# Antibody Fv variants against a SET domain-containing protein

The target was a SET domain-containing protein from Gammaproteobacteria: MLLVAHYVDRSPIEGLGLYCARDLRAGEPVYRYDWRFVMVMSDAEVRALPEPMRESVLRYSFRGRGEARLTGAMYYCADDSRYMNHADQPSTLWIAERNEYVAARDLPAGSELTCDYRDFCEPEDCEFELR

The starting Fv, numbered sequentially along each chain, was: VH: QVQLVQSGAEVKKPGESLKISCKGSGYDLTYSYYGWVRQKPGKGLEWVGIIHIDDSFIRYSPSFQGLVTFSADKSSSTAYLQWSSLQASDTAIYYCARLREGFPYAYIDVWGQGTTVTVSS VL: QSVLTQPPSASGTPGQRVTISCSGGSSKIGIAGRNWYQQLPATAPKLLIYNSNTRPSGVSDRFSGSKSGTSASLAISGLQSVDEADYFCAALLFNALIMLFGGGTKLTVL

Structure prediction before any mutation:
């Protein structure tokens, strides 16, 4: 779940992007994993969804990495965090011990919040042109 | 180190009310999920439900819905399990538990010592 | 009946390896990791294995876990008399936020 004031807008990276609505300091928590806001769906459940929802899940879900990938599930963030785009030098960094993304540096309001998709996708699933 | 300390054993009669407690202490308890687990004499473990102590989000197991009430006090890091009218079938040990979050991980990493509740006439 | 099925008992002699199975059948149970809890006589349960195969700090490497599809197992190598306990497998039913427990396996050290 997102922990900071944010908004969604068009992104120069791809499609829609996620933006901070206030200044963030380096190390400030931006996102924390919370299982209430991550839907876990089997392929059969995704196929049974109405087309508009199925299209959204196929576009914005991920298959996970390591043990999460081995489940065979699709994971769908139910909040605006699903709009976070990939960057090789991302504005947020994963802190595994806290299950958080934190600001990688000081970020003025209007900065795009990005992450490294390799944190939650296996290399064979991380094709950035597929986003 | 995270610890969960539960209130002491209770001996009650059918129809009486009861509120038992689970106090968390140790390293970062901020934004914690607390679970309740029942174990009847000589039986296995049963999930009662979950509460998030900071925002009071609650989810009961279907078999406990309407039979118990959860509450919490964020300022004291304390979760509560409550009955309005105890029955003899409520006789059990009740464990509180901290649920460890982590994608996709969900497991109990810390258990309280248990509170024995005896309901008899 | 539990949705997670364990044998009601298991036994072994000191020094042997014992395996306890845990089977789940539903698609949501099948995608969940398996956790294992040890309950010594008259004590609270203790975490042995989480996420199917991970030991927390302080748990002996004699305990190992595995999962394949809907089936999971706990292995105890170098069996000792102190391992005599009840062993419960568990899984979180995703989206419902419900922890499911197996019926437990009583391990006897002969």
């Amino acid at each position: 779940m997102l922990l900071v004031a944010h908004y969604v807008d068009r992104s120069p990276i791809e499609g829609l992007g996620l933006y901070c609505a206030r200044d963030l300091r380096a190390g400030e928590p931006v996102y924390r994993y919370d299982w209430r806001f991550v839907m876990v769906m089997s392929d059969a459940e995704v196929r049974a969804l109405p087309e508009p929802m199925r299209e959204s899940v196929l576009r914005y879900s991920f298959r996970g990495r390591g043990e999460a990938r081995l489940t065979g599930a699709m994971y769908y963030c139910a909040d605006d965090s699903r709009y976070m785009n990939h960057a090789d030098q991302p504005s947020t960094l994963w802190i595994a011990e806290r299950n958080e993304y934190v600001a990688a540096r000081d970020l003025p309001a209007g900065s795009e919040l990005t992450c490294d998709y390799r944190d939650f996708c296996e290399p064979e699933d991380c094709e950035f042109e597929l986003r | 180190q995270v610890q969960l300390v539960q209130s002491g054993a209770e001996v009650k009669k059918p129809g009486e009310s009861l509120k038992i407690s689970c106090k968390g202490s140790g390293y970062d308890l901020t934004y914690s999920y607390y679970g309740w687990v029942r174990q009847k004499p000589g039986k296995g473990l049963e999930w009662v439900g979950i509460i998030h102590i900071d925002d009071s989000f609650i989810r009961y197991s279907p078999s406990f819905q309407g039979l118990v009430t959860f509450s919490a006090d964020k300022s004291s890091s304390t979760a509560y399990l409550q009955w309005s009218s105890l029955q003899a079938s409520d006789t059990a040990i009740y464990y509180c538990a901290r649920l460890r979050e982590g994608f996709p991980y969900a497991y109990i990493d810390v258990w309280g010592q248990g509170t024995t509740v005896t309901v008899s006439s | 009946q539990s949705v997670l099925t364990q044998p009601p008992s298991a036994s072994g002699t000191p020094g042997q390896r014992v395996t306890i199975s845990c089977s789940g059948g539903s698609s949501k149970i099948g995608i969940a990791g398996r956790n294992w809890y040890q309950q010594l006589p008259a004590t609270a349960p203790k975490l042995l294995i989480y996420n199917s195969n991970t030991r927390p700090s302080g748990v002996s490497d004699r305990f190992s876990g595995s999962k394949s599809g809907t089936s999971a197992s706990l292995a105890i190598s170098g069996l000792q008399s102190v391992d005599e306990a009840d062993y419960f497998c568990a899984a979180l039913l995703f989206n419902a936020l419900i922890m499911l427990f197996g019926g437990g396996t009583k391990l006897t050290v002969l």

Every structure and binding outcome described here was predicted by computation rather than measured.

## Variant 1

Heavy-chain Tyr31 to Arg, Asp54 to Glu and Phe57 to Trp came with light-chain Leu97 to Ala. Tyr31, Phe57 and Leu97 had rested against target Arg32, Arg36 and Trp35, respectively; Asp54 had no steady partner.

The variant ranked better than the start and became the template. Arg31 formed a salt bridge with target Glu100, despite lying near the like-charged Arg32, which Glu54 grazed. Trp57 covered both target Trp35 and Arg36, and Ala97 still reached Trp35. The added charge pair and broader ring plausibly helped.

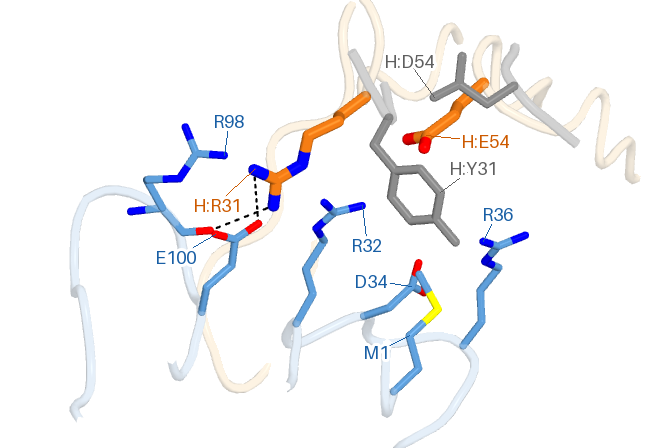
Heavy-chain Tyr31 to Arg and Asp54 to Glu near target Arg32, Arg36 and Glu100, with old side chains gray, new ones orange and target residues blue. These views use one predicted model apiece and draw its polar contacts as dashes; the text goes by what most predictions agree on, which may be fewer bonds.

## Variant 2

The replacements were heavy-chain Tyr33 to Thr, Glu101 to Asp and Pro104 to Val, plus light-chain Phe94 to Leu. Tyr33 had hydrogen-bonded to target Asp34 and Arg36, and Glu101 to the backbone of target Trp35. Pro104 had touched target Ala68 and Tyr75, and Phe94 target Trp35 and Val40.

This combination ranked far worse, and no reliable binding arrangement emerged. Shortening several side chains around target Trp35 may have removed too much support.

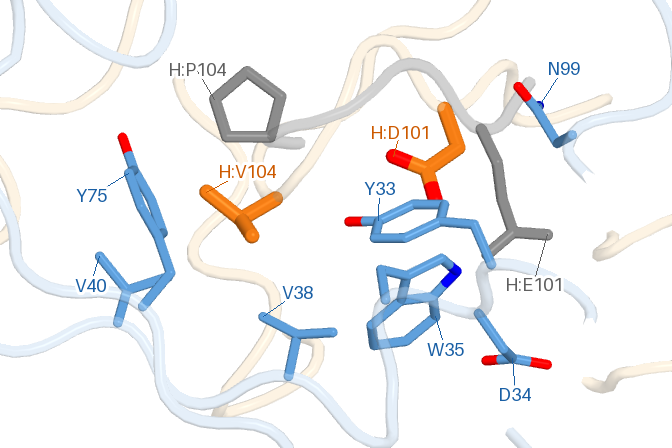
Heavy-chain Pro104 to Val and Glu101 to Asp, with target Asp34, Trp35 and Tyr75.

## Variant 3

Light-chain Ile31 to Leu was paired with light-chain Phe94 to Ile. Ile31 had lain across target Val40, Met41, Ser42 and Ala73, and Phe94 against target Trp35 and Val40.

The ranking was essentially unchanged, so the template stayed. Both new residues lost target Val40 but kept their other partners, suggesting some tolerance for differently shaped hydrophobic groups.

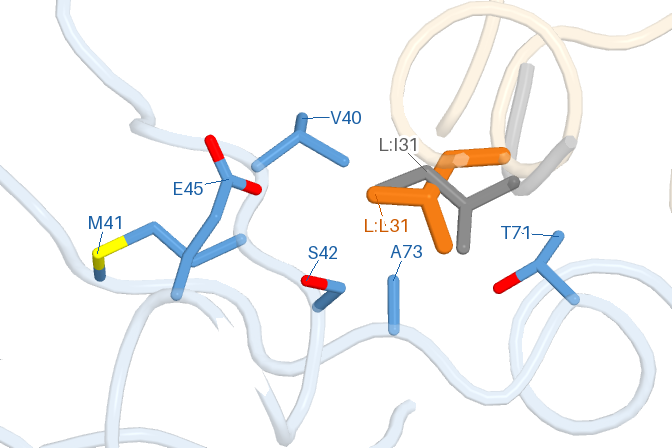
Light-chain Ile31 to Leu beside target Val40, Met41, Ser42 and Ala73.

## Variant 4

Heavy-chain Pro104 to Glu and Ala106 to Gly altered CDR-H3, where the proline had met target Ala68 and Tyr75, and the alanine target Trp35.

The pair underperformed the template in silico. Glu104 kept only target Ala68, and Gly106 made no lasting contact. Trading nonpolar packing for an unpaired charge and a missing methyl group was the likely cost.

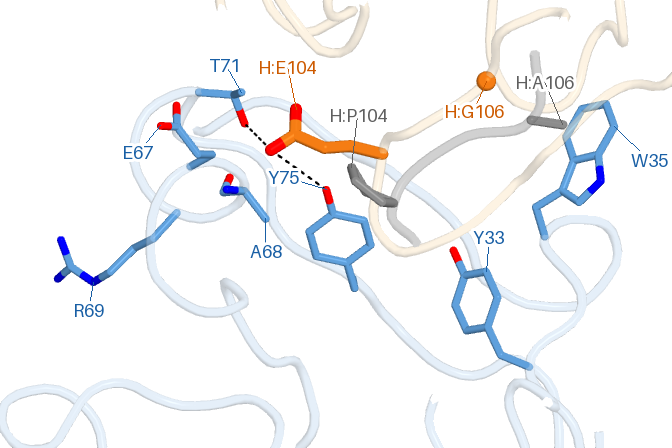
Heavy-chain Pro104 to Glu and Ala106 to Gly, with target Trp35, Ala68 and Tyr75.

## Variant 5

Heavy-chain Asp55 to Asn accompanied light-chain Asn53 to Ser. Asp55 had formed a salt bridge with target Arg36, while Asn53 had only brushed target Glu67.

The result ranked far worse, and the complex could not be modelled with confidence. Neutralizing the partner of target Arg36 seemed the likelier cause, although neither replacement was tried alone.

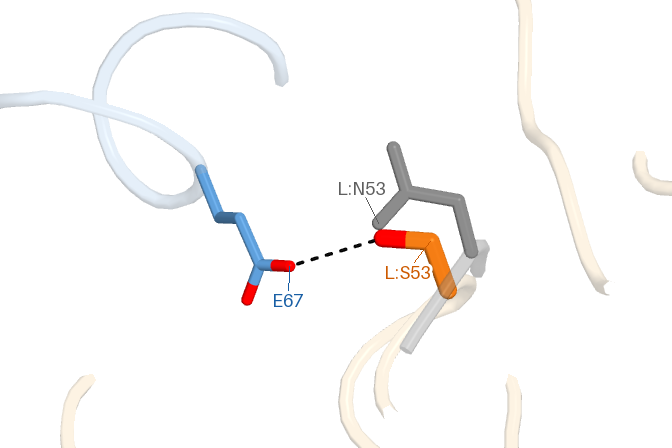
Light-chain Asn53 to Ser beside target Glu67.

## Variant 6

Next came heavy-chain Glu101 to Gln and light-chain Leu92 to Phe. Both old residues had touched target Trp35, and Glu101 had sat near the like-charged target Asp34.

This variant outperformed the template in silico and replaced it. Gln101 hydrogen-bonded to target Asp34 and Asn99 and kept the bond to the Trp35 backbone, while Phe92 lay against Trp35. The amide probably relieved charge repulsion, and the aromatic ring may also have contributed.

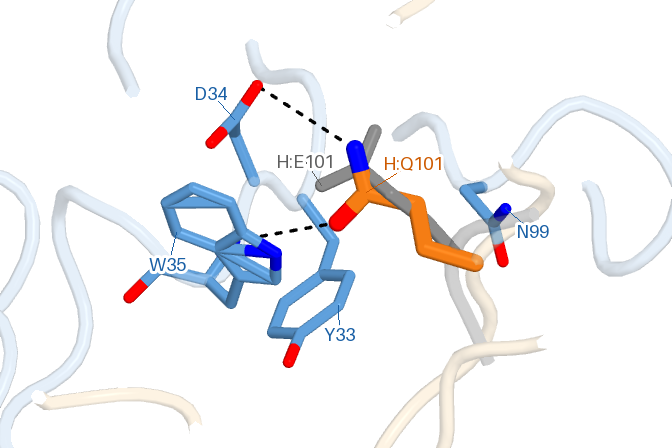
Heavy-chain Glu101 to Gln among target Tyr33, Asp34, Trp35 and Asn99.

## Variant 7

Heavy-chain Tyr33 to Arg, Leu99 to Ile and Phe103 to Leu were combined with light-chain Ile31 to Tyr. Heavy-chain Tyr33 had spanned target Asp34, Trp35 and Arg36, and Phe103 had nestled among target Tyr33, Phe62, Ala68 and Tyr75. Leu99 had skimmed target Trp35, and Ile31 target Val40 and Thr71.

Together they ranked far worse. Arg33 gained a salt bridge to target Asp34 but put a positive charge beside Arg36, a plausible liability. Leu103 lost target Ala68, Ile99 changed little, and Tyr31 bonded to the backbone of target Val40.

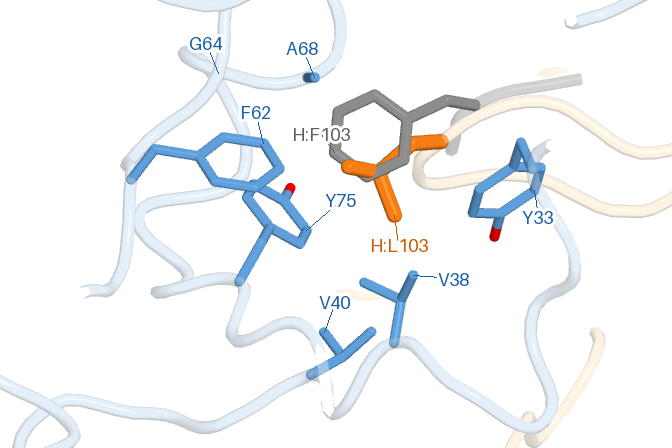
Heavy-chain Phe103 to Leu among target Tyr33, Phe62, Ala68 and Tyr75.

## Variant 8

Heavy-chain Phe103 to Thr and Pro104 to Lys changed neighbors in CDR-H3. Phe103 had occupied the aromatic patch of target Tyr33, Phe62 and Tyr75, and both had touched target Ala68.

In silico, the variant underperformed by a wide margin. Thr103 still met target Phe62 and Tyr75 and made a backbone hydrogen bond to target Tyr33; Lys104 lay along Ala68 and Tyr75. A small polar group and a charge probably suited this hydrophobic surface poorly.

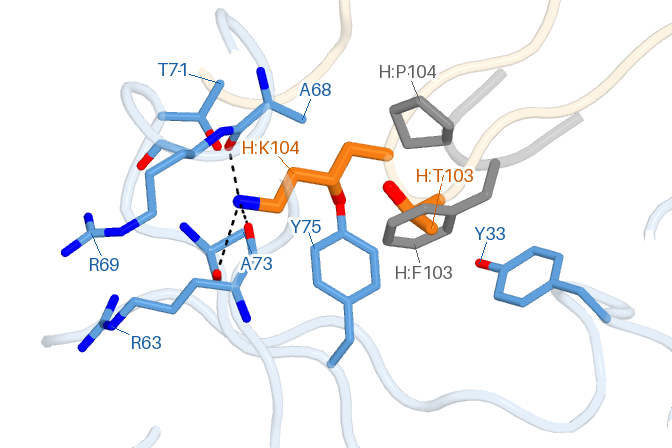
Heavy-chain Pro104 to Lys and Phe103 to Thr, with target Tyr33, Ala68 and Tyr75.

## Variant 9

Heavy-chain Phe103 to Ile, at the aromatic patch, was joined by light-chain Phe92 to Tyr, where the ring had leaned on target Trp35.

The template ranked better and was retained. Both new residues kept their predecessors' partners, so their contacts did not explain the decline. Heavy-chain Gln101 lost its hydrogen bond to target Asp34, a change of uncertain importance.

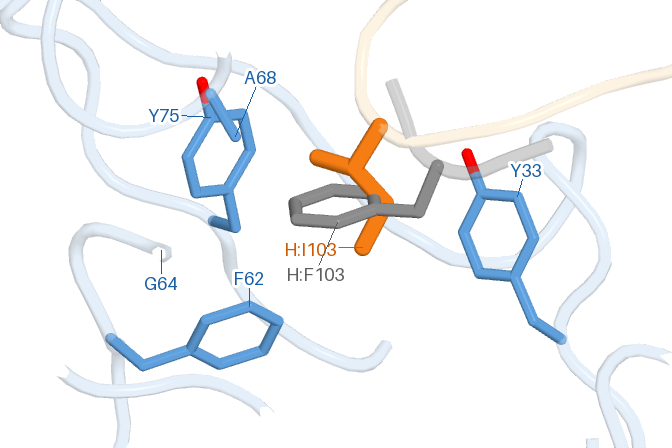
Heavy-chain Phe103 to Ile among target Tyr33, Phe62, Ala68 and Tyr75.

## Variant 10

Heavy-chain Tyr33 to Pro came with light-chain Ile31 to Val. The tyrosine had hydrogen-bonded to target Asp34 and Arg36 and covered Trp35; the isoleucine had grazed target Val40 and Thr71.

These replacements ranked far worse. Val31 settled against target Ser42 and Ala73, but Pro33 scarcely reached target Trp35. Proline offers neither a hydroxyl nor an aromatic face, which probably accounted for much of the loss.

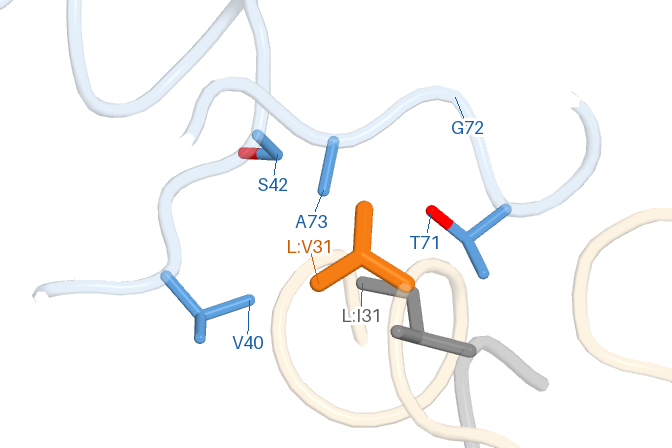
Light-chain Ile31 to Val near target Val40, Ser42, Thr71 and Ala73.

## Variant 11

Heavy-chain Trp57 to Phe, Gln101 to Glu and Phe103 to Ile were made alongside light-chain Phe92 to Leu. Trp57, Gln101 and Phe92 had all engaged target Trp35, while Phe103 had sat in the aromatic patch.

The set underperformed heavily in silico. Phe57 kept only target Arg36, Leu92 lost steady contact, and Glu101 again faced the negative target Asp34. Ile103 shifted toward target Trp94 and Asn99. Weaker enclosure of Trp35 and renewed repulsion were both plausible causes.

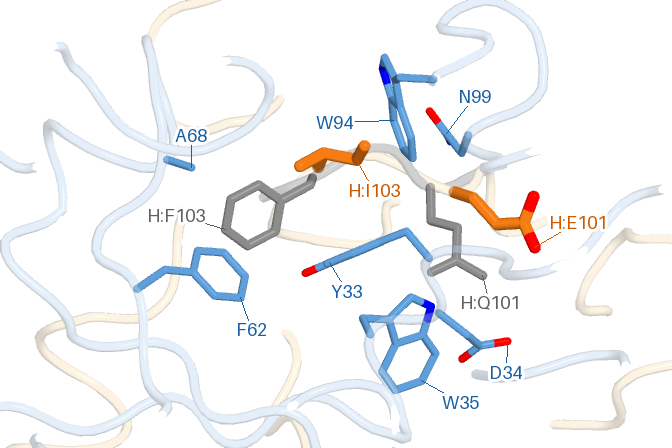
Heavy-chain Gln101 to Glu and Phe103 to Ile, with target Tyr33, Asp34, Trp35 and Trp94.

## Variant 12

The replacements here were heavy-chain Ala106 to Val and light-chain Ile31 to Leu. In this template, Ala106 had no consistent partner and Ile31 only skirted target Val40 and Thr71.

Ranking better, the variant became the new template. Val106 reached target Trp35, Leu31 fitted against target Val40, Ser42 and Ala73, and light-chain Asn53 gained a hydrogen bond to target Glu67. Leu31 had brought no net gain in variant 3, which hinted at a role for the valine without isolating it.

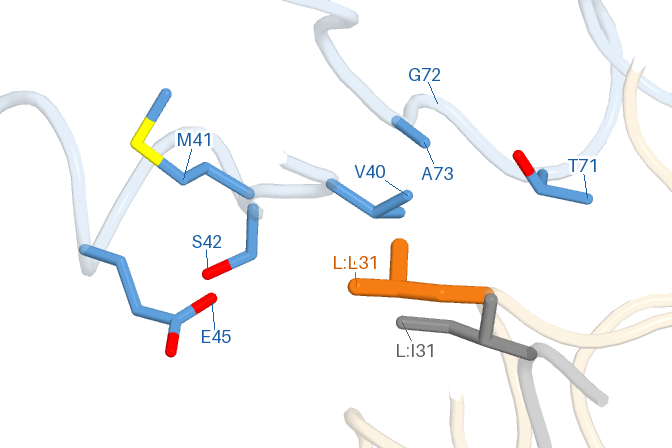
Light-chain Ile31 to Leu against target Val40, Ser42 and Ala73.

## Variant 13

Heavy-chain Arg31 to Gln and Phe103 to Arg were combined with light-chain Leu31 to Phe and Ala97 to Met. Arg31 had lain against target Arg32, and Phe103 in the aromatic patch. Leu31 had touched target Val40, Ser42 and Ala73, and Ala97 target Trp35.

This design ranked far worse. Gln31 merely brushed target Arg32 and Glu100, Phe31 exchanged target Ser42 for Thr71, and Met97 stayed on target Trp35. Arg103 left target Tyr75 for Trp94, and its charge in hydrophobic surroundings was a likely penalty.

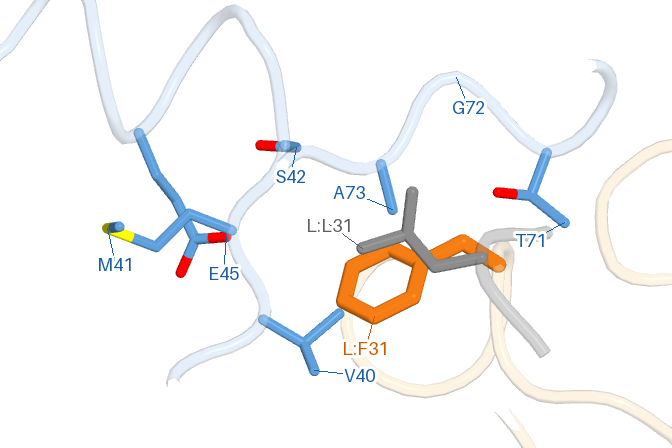
Light-chain Leu31 to Phe near target Val40, Ser42, Thr71 and Ala73.

## Variant 14

Heavy-chain Phe103 to Ile was paired with light-chain Phe94 to Ile. The former had contacted target Tyr33, Phe62, Gly64 and Tyr75, the latter target Trp35 and Val40.

The variant underperformed in silico. Ile94 kept both partners, whereas Ile103 lost target Gly64 and Tyr75 and picked up Trp94. The branched side chain may have seated poorly in this version of the loop.

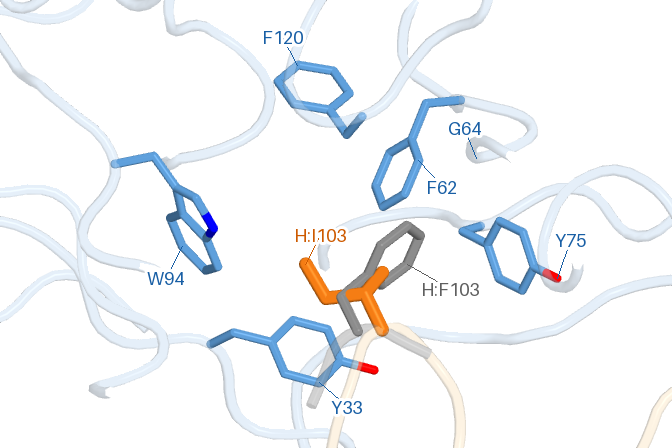
Heavy-chain Phe103 to Ile, with target Tyr33, Phe62, Tyr75 and Trp94.

## Variant 15

Heavy-chain Phe103 to Ile was made together with heavy-chain Pro104 to Gly. The phenylalanine had filled the aromatic patch, with the proline against target Ala68 and Tyr75.

This pairing outperformed the template in silico and was carried forward. Ile103 contacted target Tyr33, Phe62, Tyr75 and Phe120, while Gly104 made only glancing contacts. Every Ile103 variant retaining Pro104 had ranked worse, though each carried other replacements, so glycine may have freed the backbone to seat the isoleucine. Heavy-chain Gln101 lost its bond to target Asp34, which was apparently dispensable.

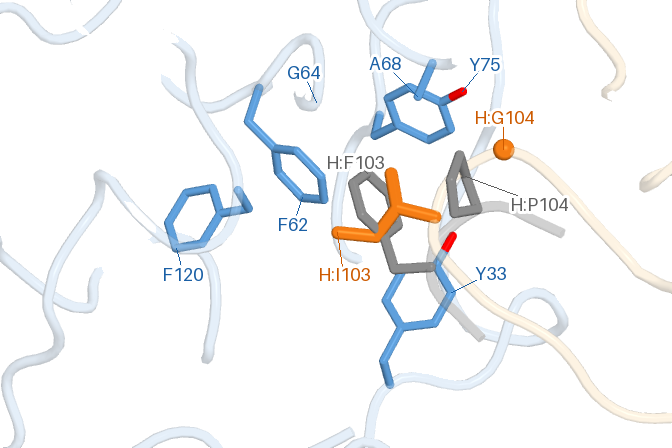
Heavy-chain Phe103 to Ile and Pro104 to Gly, with target Tyr33, Phe62, Tyr75 and Phe120.

## Variant 16

Heavy-chain Gln101 to Phe and Gly102 to Leu came with light-chain Lys28 to Phe and Leu31 to Val. Gln101 had hydrogen-bonded to target Trp35 and Asn99, and Gly102 had grazed target Tyr33. Lys28 had formed a salt bridge with target Glu45, and Leu31 had touched target Ser42 and Ala73.

The combination ranked far worse. Phe101 lay against target Trp35 without those hydrogen bonds, Phe28 could not pair with Glu45, and Val31 lost Ala73. A new backbone bond from Leu102 to target Tyr33 apparently could not offset the lost polar interactions.

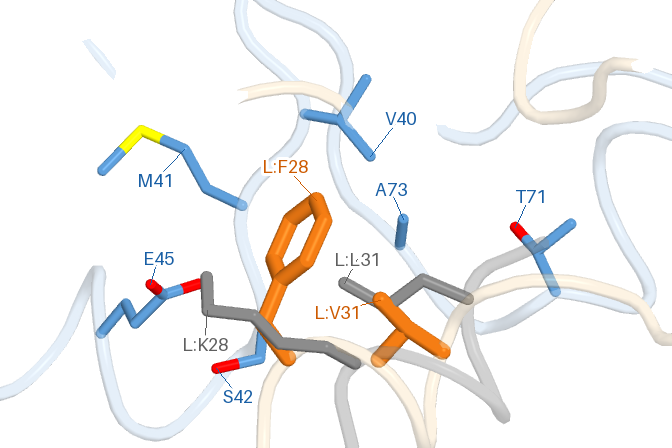
Light-chain Leu31 to Val and Lys28 to Phe, with target Ser42, Glu45 and Ala73.

## The resulting design and the target's preferences

Variant 15 was the overall best, ranking far better than the start with a confidently predicted interface. It carried the replacements from variants 1, 6, 12 and 15.

Its sequence was: VH: QVQLVQSGAEVKKPGESLKISCKGSGYDLTRSYYGWVRQKPGKGLEWVGIIHIEDSWIRYSPSFQGLVTFSADKSSSTAYLQWSSLQASDTAIYYCARLRQGIGYVYIDVWGQGTTVTVSS VL: QSVLTQPPSASGTPGQRVTISCSGGSSKIGLAGRNWYQQLPATAPKLLIYNSNTRPSGVSDRFSGSKSGTSASLAISGLQSVDEADYFCAAFLFNAAIMLFGGGTKLTVL

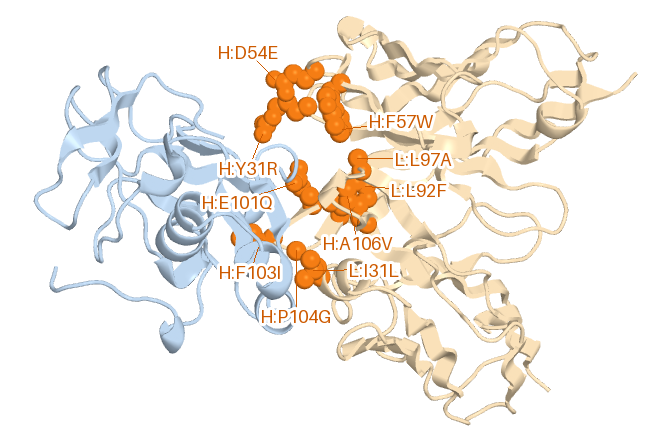
The whole final complex, with the target pale blue, the binder pale orange and side chains that differ from the start as orange spheres.

The predictions favored surrounding target Trp35 with aromatic and aliphatic groups: heavy-chain Tyr33, Ile50, Trp57 and Val106, and light-chain Phe92 and Phe94. Heavy-chain Tyr33 also hydrogen-bonded to target Asp34 and Arg36, and every variant replacing it ranked far worse. At heavy-chain 101, near target Asp34, the preference was for a neutral amide.

The aromatic patch of target Tyr33, Phe62 and Tyr75 appeared to want a hydrophobic heavy-chain 103, either Phe followed by Pro or, better, Ile followed by Gly. Leu suited light-chain 31, beside target Ser42 and Ala73. Salt bridges joined heavy-chain Arg31 to target Glu100, heavy-chain Asp55 to target Arg36, and light-chain Lys28 to target Glu45.

Because replacements always came in groups, these preferences remained inferences. The predictions argued against breaking those charge pairs, placing an acid beside target Asp34, stripping packing from target Trp35, or putting polar or charged side chains at heavy-chain 103 and 104.